The target was the bacillithiol system redox-active protein YtxJ from Paenimyroides baculatum: MNWKVLENSNQIEEIKEASHNKLQLIFKHSTRCIISKMALKNFENDFLLHDVIDAYYLDLIDYRSISNEIADDFRITHQSPQILLIKDGKVVYNESHESIDANVLKEFV

The starting binder was a nanobody of 125 residues: QVQLQESGGGTVQPGGSLKLSCSAAPELSSGLIKMGWFRQAPGQEREFVAGINFLIDATYYADSVKGRFTISRDNAMNAVYLQMNSVKAEDTAVYYCAARVYIGSGGKSGIKLYWGQGTQVTVSS

In silico complex, binder last:
Amino acid sequence: MNWKVLENSNQIEEIKEASHNKLQLIFKHSTRCIISKMALKNFENDFLLHDVIDAYYLDLIDYRSISNEIADDFRITHQSPQILLIKDGKVVYNESHESIDANVLKEFV
Amino acid sequence: QVQLQESGGGTVQPGGSLKLSCSAAPELSSGLIKMGWFRQAPGQEREFVAGINFLIDATYYADSVKGRFTISRDNAMNAVYLQMNSVKAEDTAVYYCAARVYIGSGGKSGIKLYWGQGTQVTVSS
């Protein structure tokens, strides 16, 4: 799976702007959490929507401050792991922990 | 409470035109994924006619209506329209508006399907 890496707070505005033309997804991942590792692996195996969704990876160990900015900007409580699906600068779907399932994204396309 | 409201049904001659409208209640607008039209003739199962996915800006049509029917939406994204042209007797049915709406947590269970009450279209000479 080809992730775009979210490592700079300027990218949050880039994601919002891009979301007007193509769905944007942010996967918040804690690299030291077993639940997050399993969620990431399962998501990578099941995610097939590359043509209609741009997928960003956010490392919560290295970039927790960016995650907090996202939570403030979108008014979505931070969770670990968490996915956010964004259209027109707004979160249109989010899910966290063991409930993360890439197949549910098919309901949005 | 009425979540989807259809209008525009009626009687039309073969080869004529008719426009159906469906508006979604304001509380549904933030979670709208898809809206569209289904129809049901007497003694038949409800069948898909046309739909719009609001998140990817895609439109879909049943083969039986392609080239004759056009689905569209307004700027507020709270309403859809079905322009029915070159109508045939086989288009006689009750037309139902439907919407898939994300209403919150629970994965697939957070996505609800809403139906309108239906509007009758009768194609008769």

The site lay near the target's C-terminus, where strand residues L23, K87, V92 and Y93 adjoined helical E107 and F108 and the terminal V109. Numbering is sequential along each chain, with no antibody scheme. All three binder CDR loops met target F108, through I33, L55, Y102 and I111. Binder K34 and N53 hydrogen-bonded to the backbone of target V109, binder I56 rested against that residue, and binder D57 formed a salt bridge with target K87. All structures and binding effects described here were computed, not measured.

Each round mutated the template, meaning the best design so far. The first made K108R in CDR3, where the binder's lysine lay against target V104. The score was essentially unchanged, and the lysine stayed. Arginine hydrogen-bonded to the backbone of target N103 and formed a salt bridge with E107, perhaps trading packing for polar contacts of similar worth.

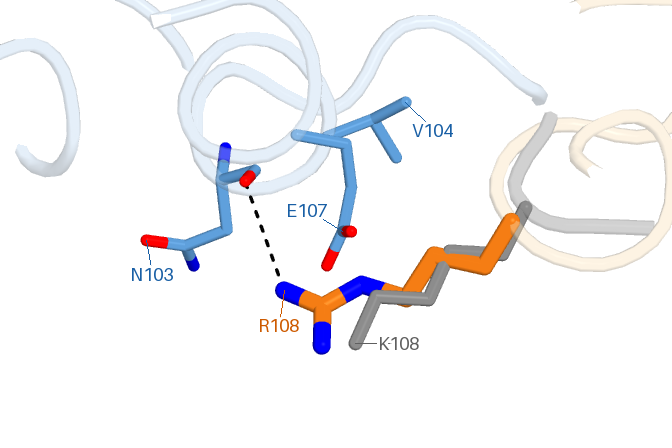
K108R is shown with target N103, V104 and E107, the old side chain in gray, the new in orange and target residues in blue. In every panel, a dashed line is a polar contact in that particular model; the discussion ignores those that don't recur across predictions.

Round 2 tried Y102G in CDR3, at a tyrosine that touched target V92, Y93 and F108. The variant was far inferior by the score. It could not be placed reliably on the target, plausibly because glycine left this nonpolar surface uncovered and made the loop more flexible.

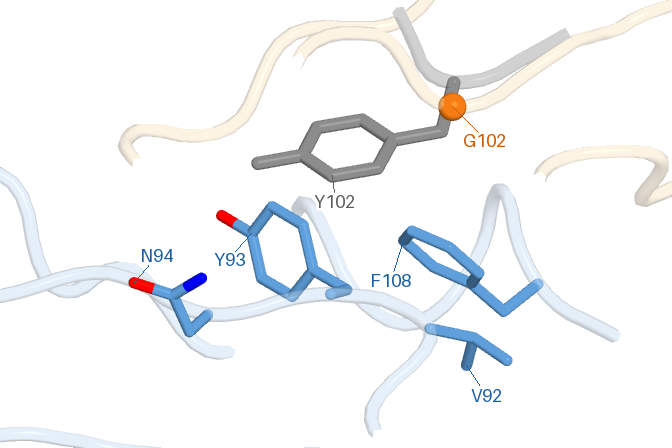
Y102G is shown with target V92, Y93, N94 and F108.

Round 3 combined L55Y in CDR2 with G106R in CDR3. The leucine sat among target L23, K87, V92 and F108, while the glycine only grazed target E95. By the score, the pair was far inferior to the template. No dependable binding pose emerged, and either larger side chain could have been responsible.

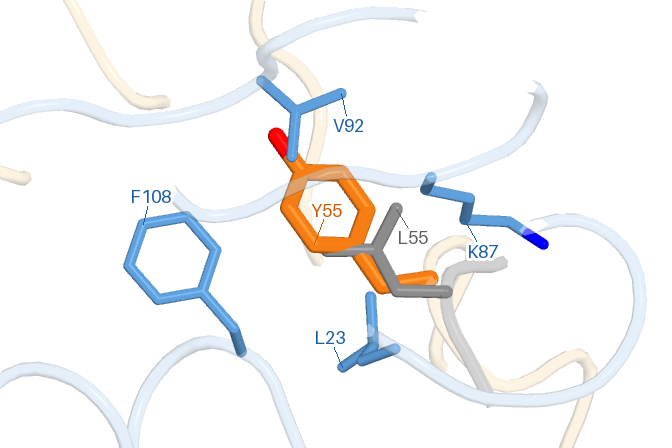
L55Y appears beside target L23, K87, V92 and F108.

Y102F and I111H came together in round 4. The tyrosine covered target V92, Y93 and F108, and the CDR3 isoleucine lay against target E107 and F108. This design proved far inferior by the score, and its position on the target was uncertain. Losing the hydroxyl could not be separated from putting a more polar histidine beside target F108.

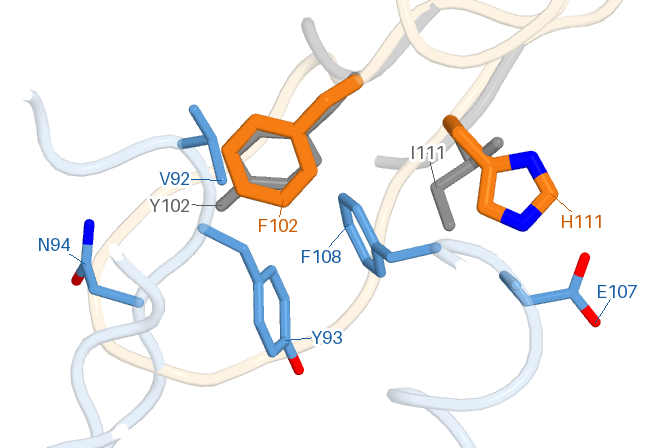
Y102F and I111H are laid onto the earlier design's pose, near target V92, Y93, E107 and F108.

In round 5, L55D replaced the leucine that contacted target L23, K87, V92 and F108. The result was inferior by a wide margin, with no convincing complex predicted. The cost of burying a carboxylate among nonpolar groups probably outweighed any attraction to target K87.

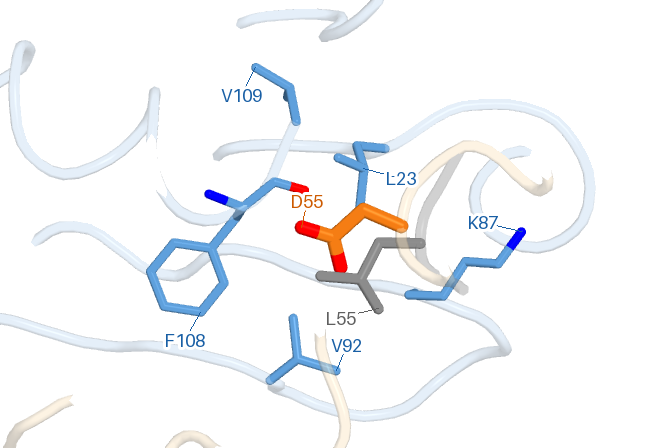
L55D is laid onto the earlier design's pose, among target L23, K87, V92 and F108.

Round 6 paired F54E, at a CDR2 residue that just brushed target K87, with Y102L, at the ring over target V92, Y93 and F108. The score marked this variant as far inferior, and its pose was unresolved. Leucine may have been a poor substitute for a flat ring, although the change at binder position 54 could also have contributed.

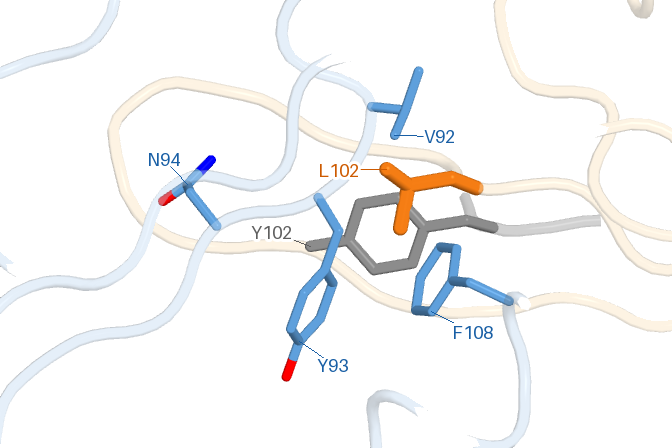
Y102L is drawn with target V92, Y93, N94 and F108.

Round 7 made Y102V alone, again changing the contact with target V92, Y93 and F108. It was inferior by the score, so the starting design remained the template. No reliable pose was found. Valine is nonpolar but short, which suggested that this position needed reach or an aromatic face as well.

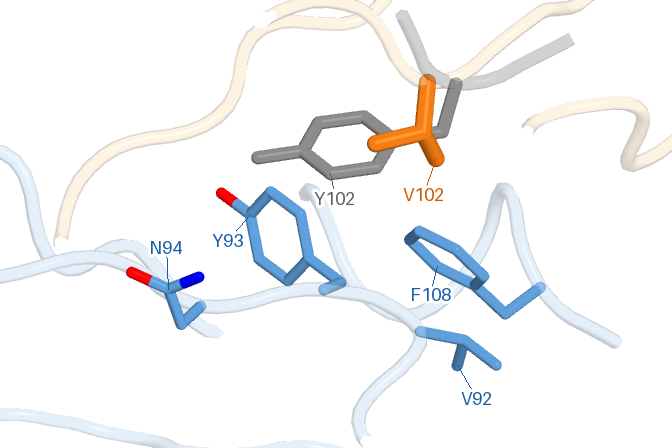
Y102V appears with target V92, Y93, N94 and F108.

Round 8 introduced L113Y at a CDR3 leucine that had no consistent contact with the target. The variant was superior by the score and became the template. The tyrosine hydrogen-bonded to target E107, and binder R100 also engaged that glutamate through packing, a salt bridge and a hydrogen bond to its backbone. The longer, hydroxyl-bearing side chain probably helped both directly and by settling the arginine into place.

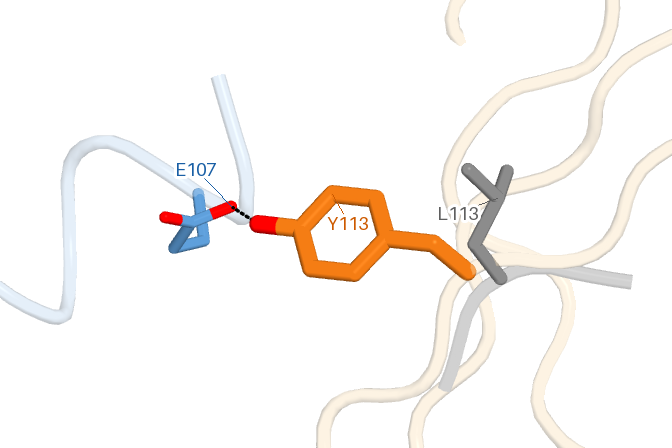
L113Y is shown beside target E107.

Round 9 added L55I and G107R. In the new template, the leucine touched target L23, K87 and F108, and the glycine skimmed target N94 and E95. The pair came out about level by the score and was not kept. Isoleucine met target L23, V92 and F108, arginine found no lasting partner, and binder Y102 gained a hydrogen bond to the backbone of target N94. Another aliphatic residue seemed tolerable at position 55, though opposing effects could have cancelled.

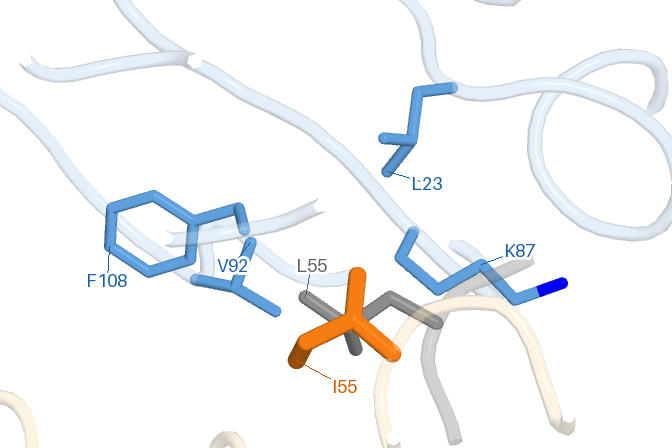
L55I is drawn among target L23, K87, V92 and F108.

Round 10 tested I111K, where the isoleucine rested on target E107 and F108. By the score it was far inferior, and it yielded no trustworthy pose. Although lysine could in principle pair with the glutamate, nonpolar cover for the phenylalanine apparently mattered more.

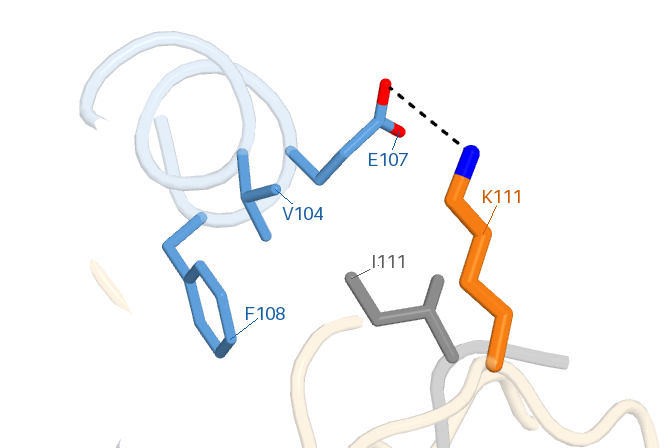
I111K appears with target V104, E107 and F108.

L55Y returned by itself in round 11, replacing the leucine beside target L23, K87 and F108. It was inferior to the template by the score. The tyrosine contacted target V92 and F108, and its backbone hydrogen-bonded to target K87. Its rigid ring or polar hydroxyl may have suited the patch less well than leucine did.

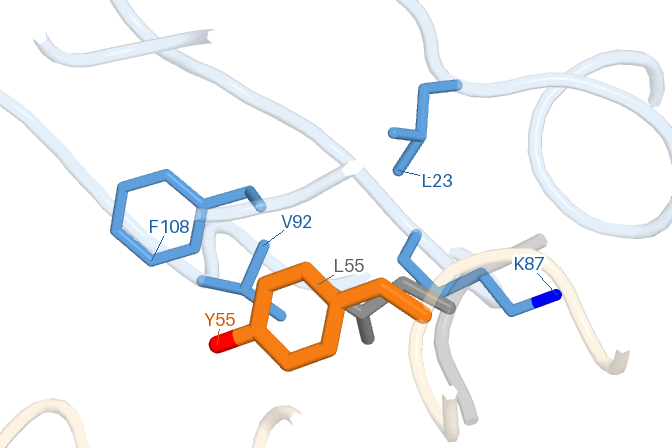
L55Y is shown against target L23, K87, V92 and F108.

Round 12 made L55F at the same leucine, still next to target L23, K87 and F108. This too was inferior by the score. Phenylalanine touched all three plus target V92, so the contacts alone did not explain the result. With the hydroxyl absent, ring shape became the likelier problem for both aromatic residues.

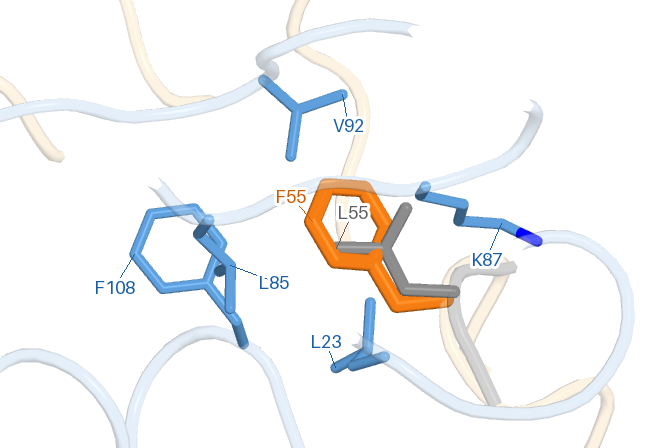
L55F is drawn with target L23, L85, K87, V92 and F108.

In round 13, L55K put a positive charge where leucine met target L23, K87 and F108. The design was far inferior by the score and had no well-defined placement. An amine would probably be costly to bury here, and target K87 may have repelled it.

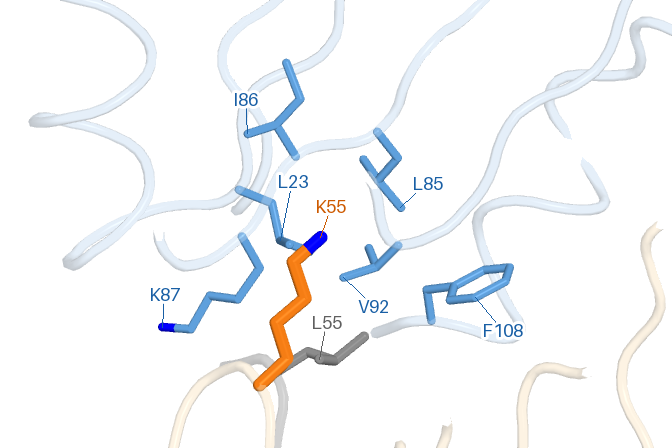
L55K is laid onto the earlier design's pose, near target L23, K87, V92 and F108.

Round 14 tried Y102W at the tyrosine spanning target V92, Y93 and F108. Superior by the score, it was carried forward with L113Y. Tryptophan kept the same three partners, while binder R100 lost its packing against target E107 but retained its polar bonds. No new partner accounted for the gain, though the broader ring may have covered the same surface more fully.

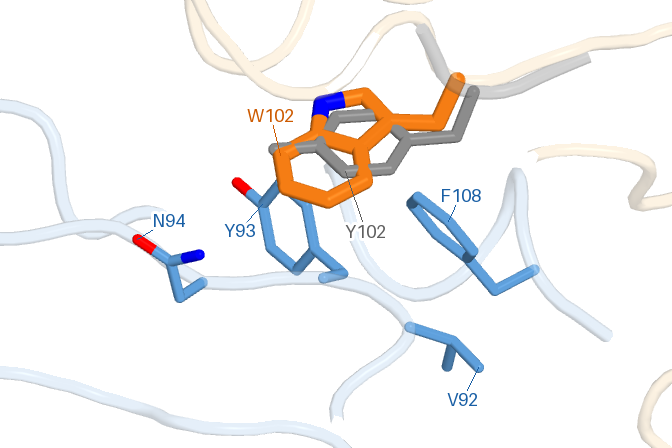
Y102W appears beside target V92, Y93, N94 and F108.

Round 15 made L55E, with the template's leucine now touching target L23, K87, V92 and F108. The outcome was far inferior by the score, and no credible pose was obtained. Together with aspartate and lysine, glutamate suggested that this patch disfavored charge of either sign.

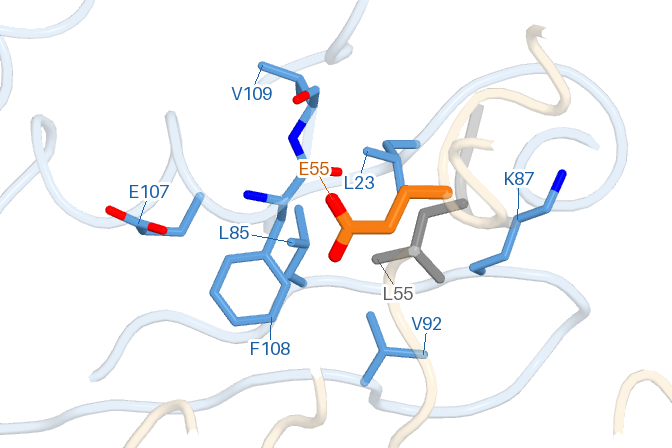
L55E is laid onto the earlier design's pose, with target L23, K87, V92 and F108.

Round 16 joined L55M with G106S. The leucine lay among target L23, K87, V92 and F108, and the glycine had no regular contact. The pair was superior by the score, and both mutations were kept. Methionine packed against target L23, V92 and F108, serine hydrogen-bonded to target E95, and binder R100 regained its packing with target E107. A flexible nonpolar chain, the added hydrogen bond or both may have helped, but neither mutation was tested alone.

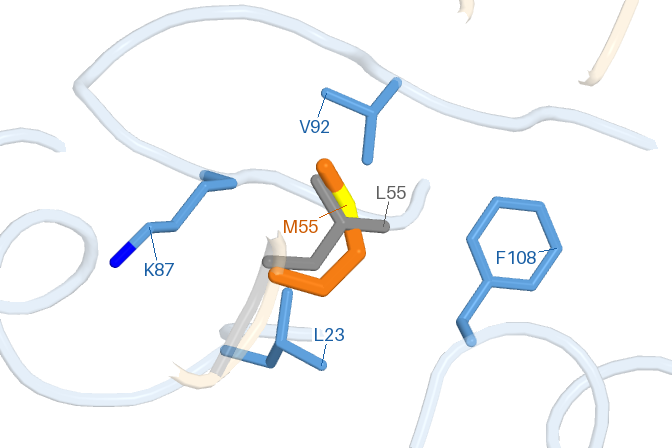
L55M is shown among target L23, K87, V92 and F108.

The best design overall carried L55M, Y102W, G106S and L113Y: QVQLQESGGGTVQPGGSLKLSCSAAPELSSGLIKMGWFRQAPGQEREFVAGINFMIDATYYADSVKGRFTISRDNAMNAVYLQMNSVKAEDTAVYYCAARVWIGSSGKSGIKYYWGQGTQVTVSS

It was far superior to the starting design by the score, and its interface was predicted with moderate confidence.

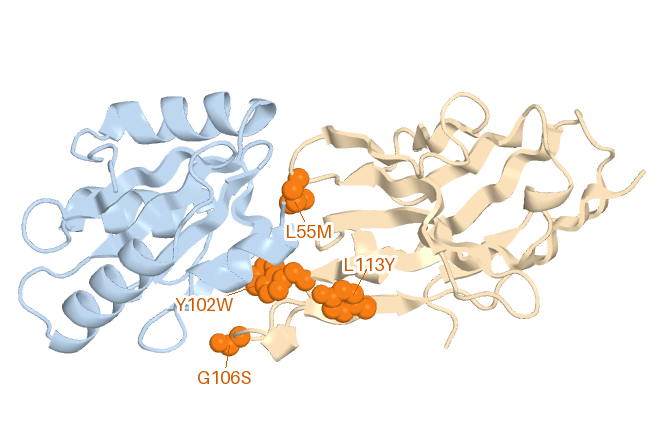
The whole final complex is shown with the target in pale blue, the binder in pale orange and the side chains that differ from the start as orange spheres.

The predictions favored nonpolar cover around target F108 and V92, carried by binder positions 55, 102 and 111. Position 55 suited an uncharged, nonaromatic chain such as leucine or, in paired mutations, methionine or isoleucine. Position 102 preferred a large aromatic residue, with tryptophan the best tried, and position 111 did best with its original isoleucine. Around this core, the favored design offered polar partners to the target's glutamates: binder Y113 and R100 for E107 and, with less certain benefit, binder S106 for E95. Binder I33, K34, N53, I56 and D57 also made contacts in the final model but were never varied. The predictions argued against charge at binder position 55, lysine at 111, aromatic rings at 55 and small side chains at 102.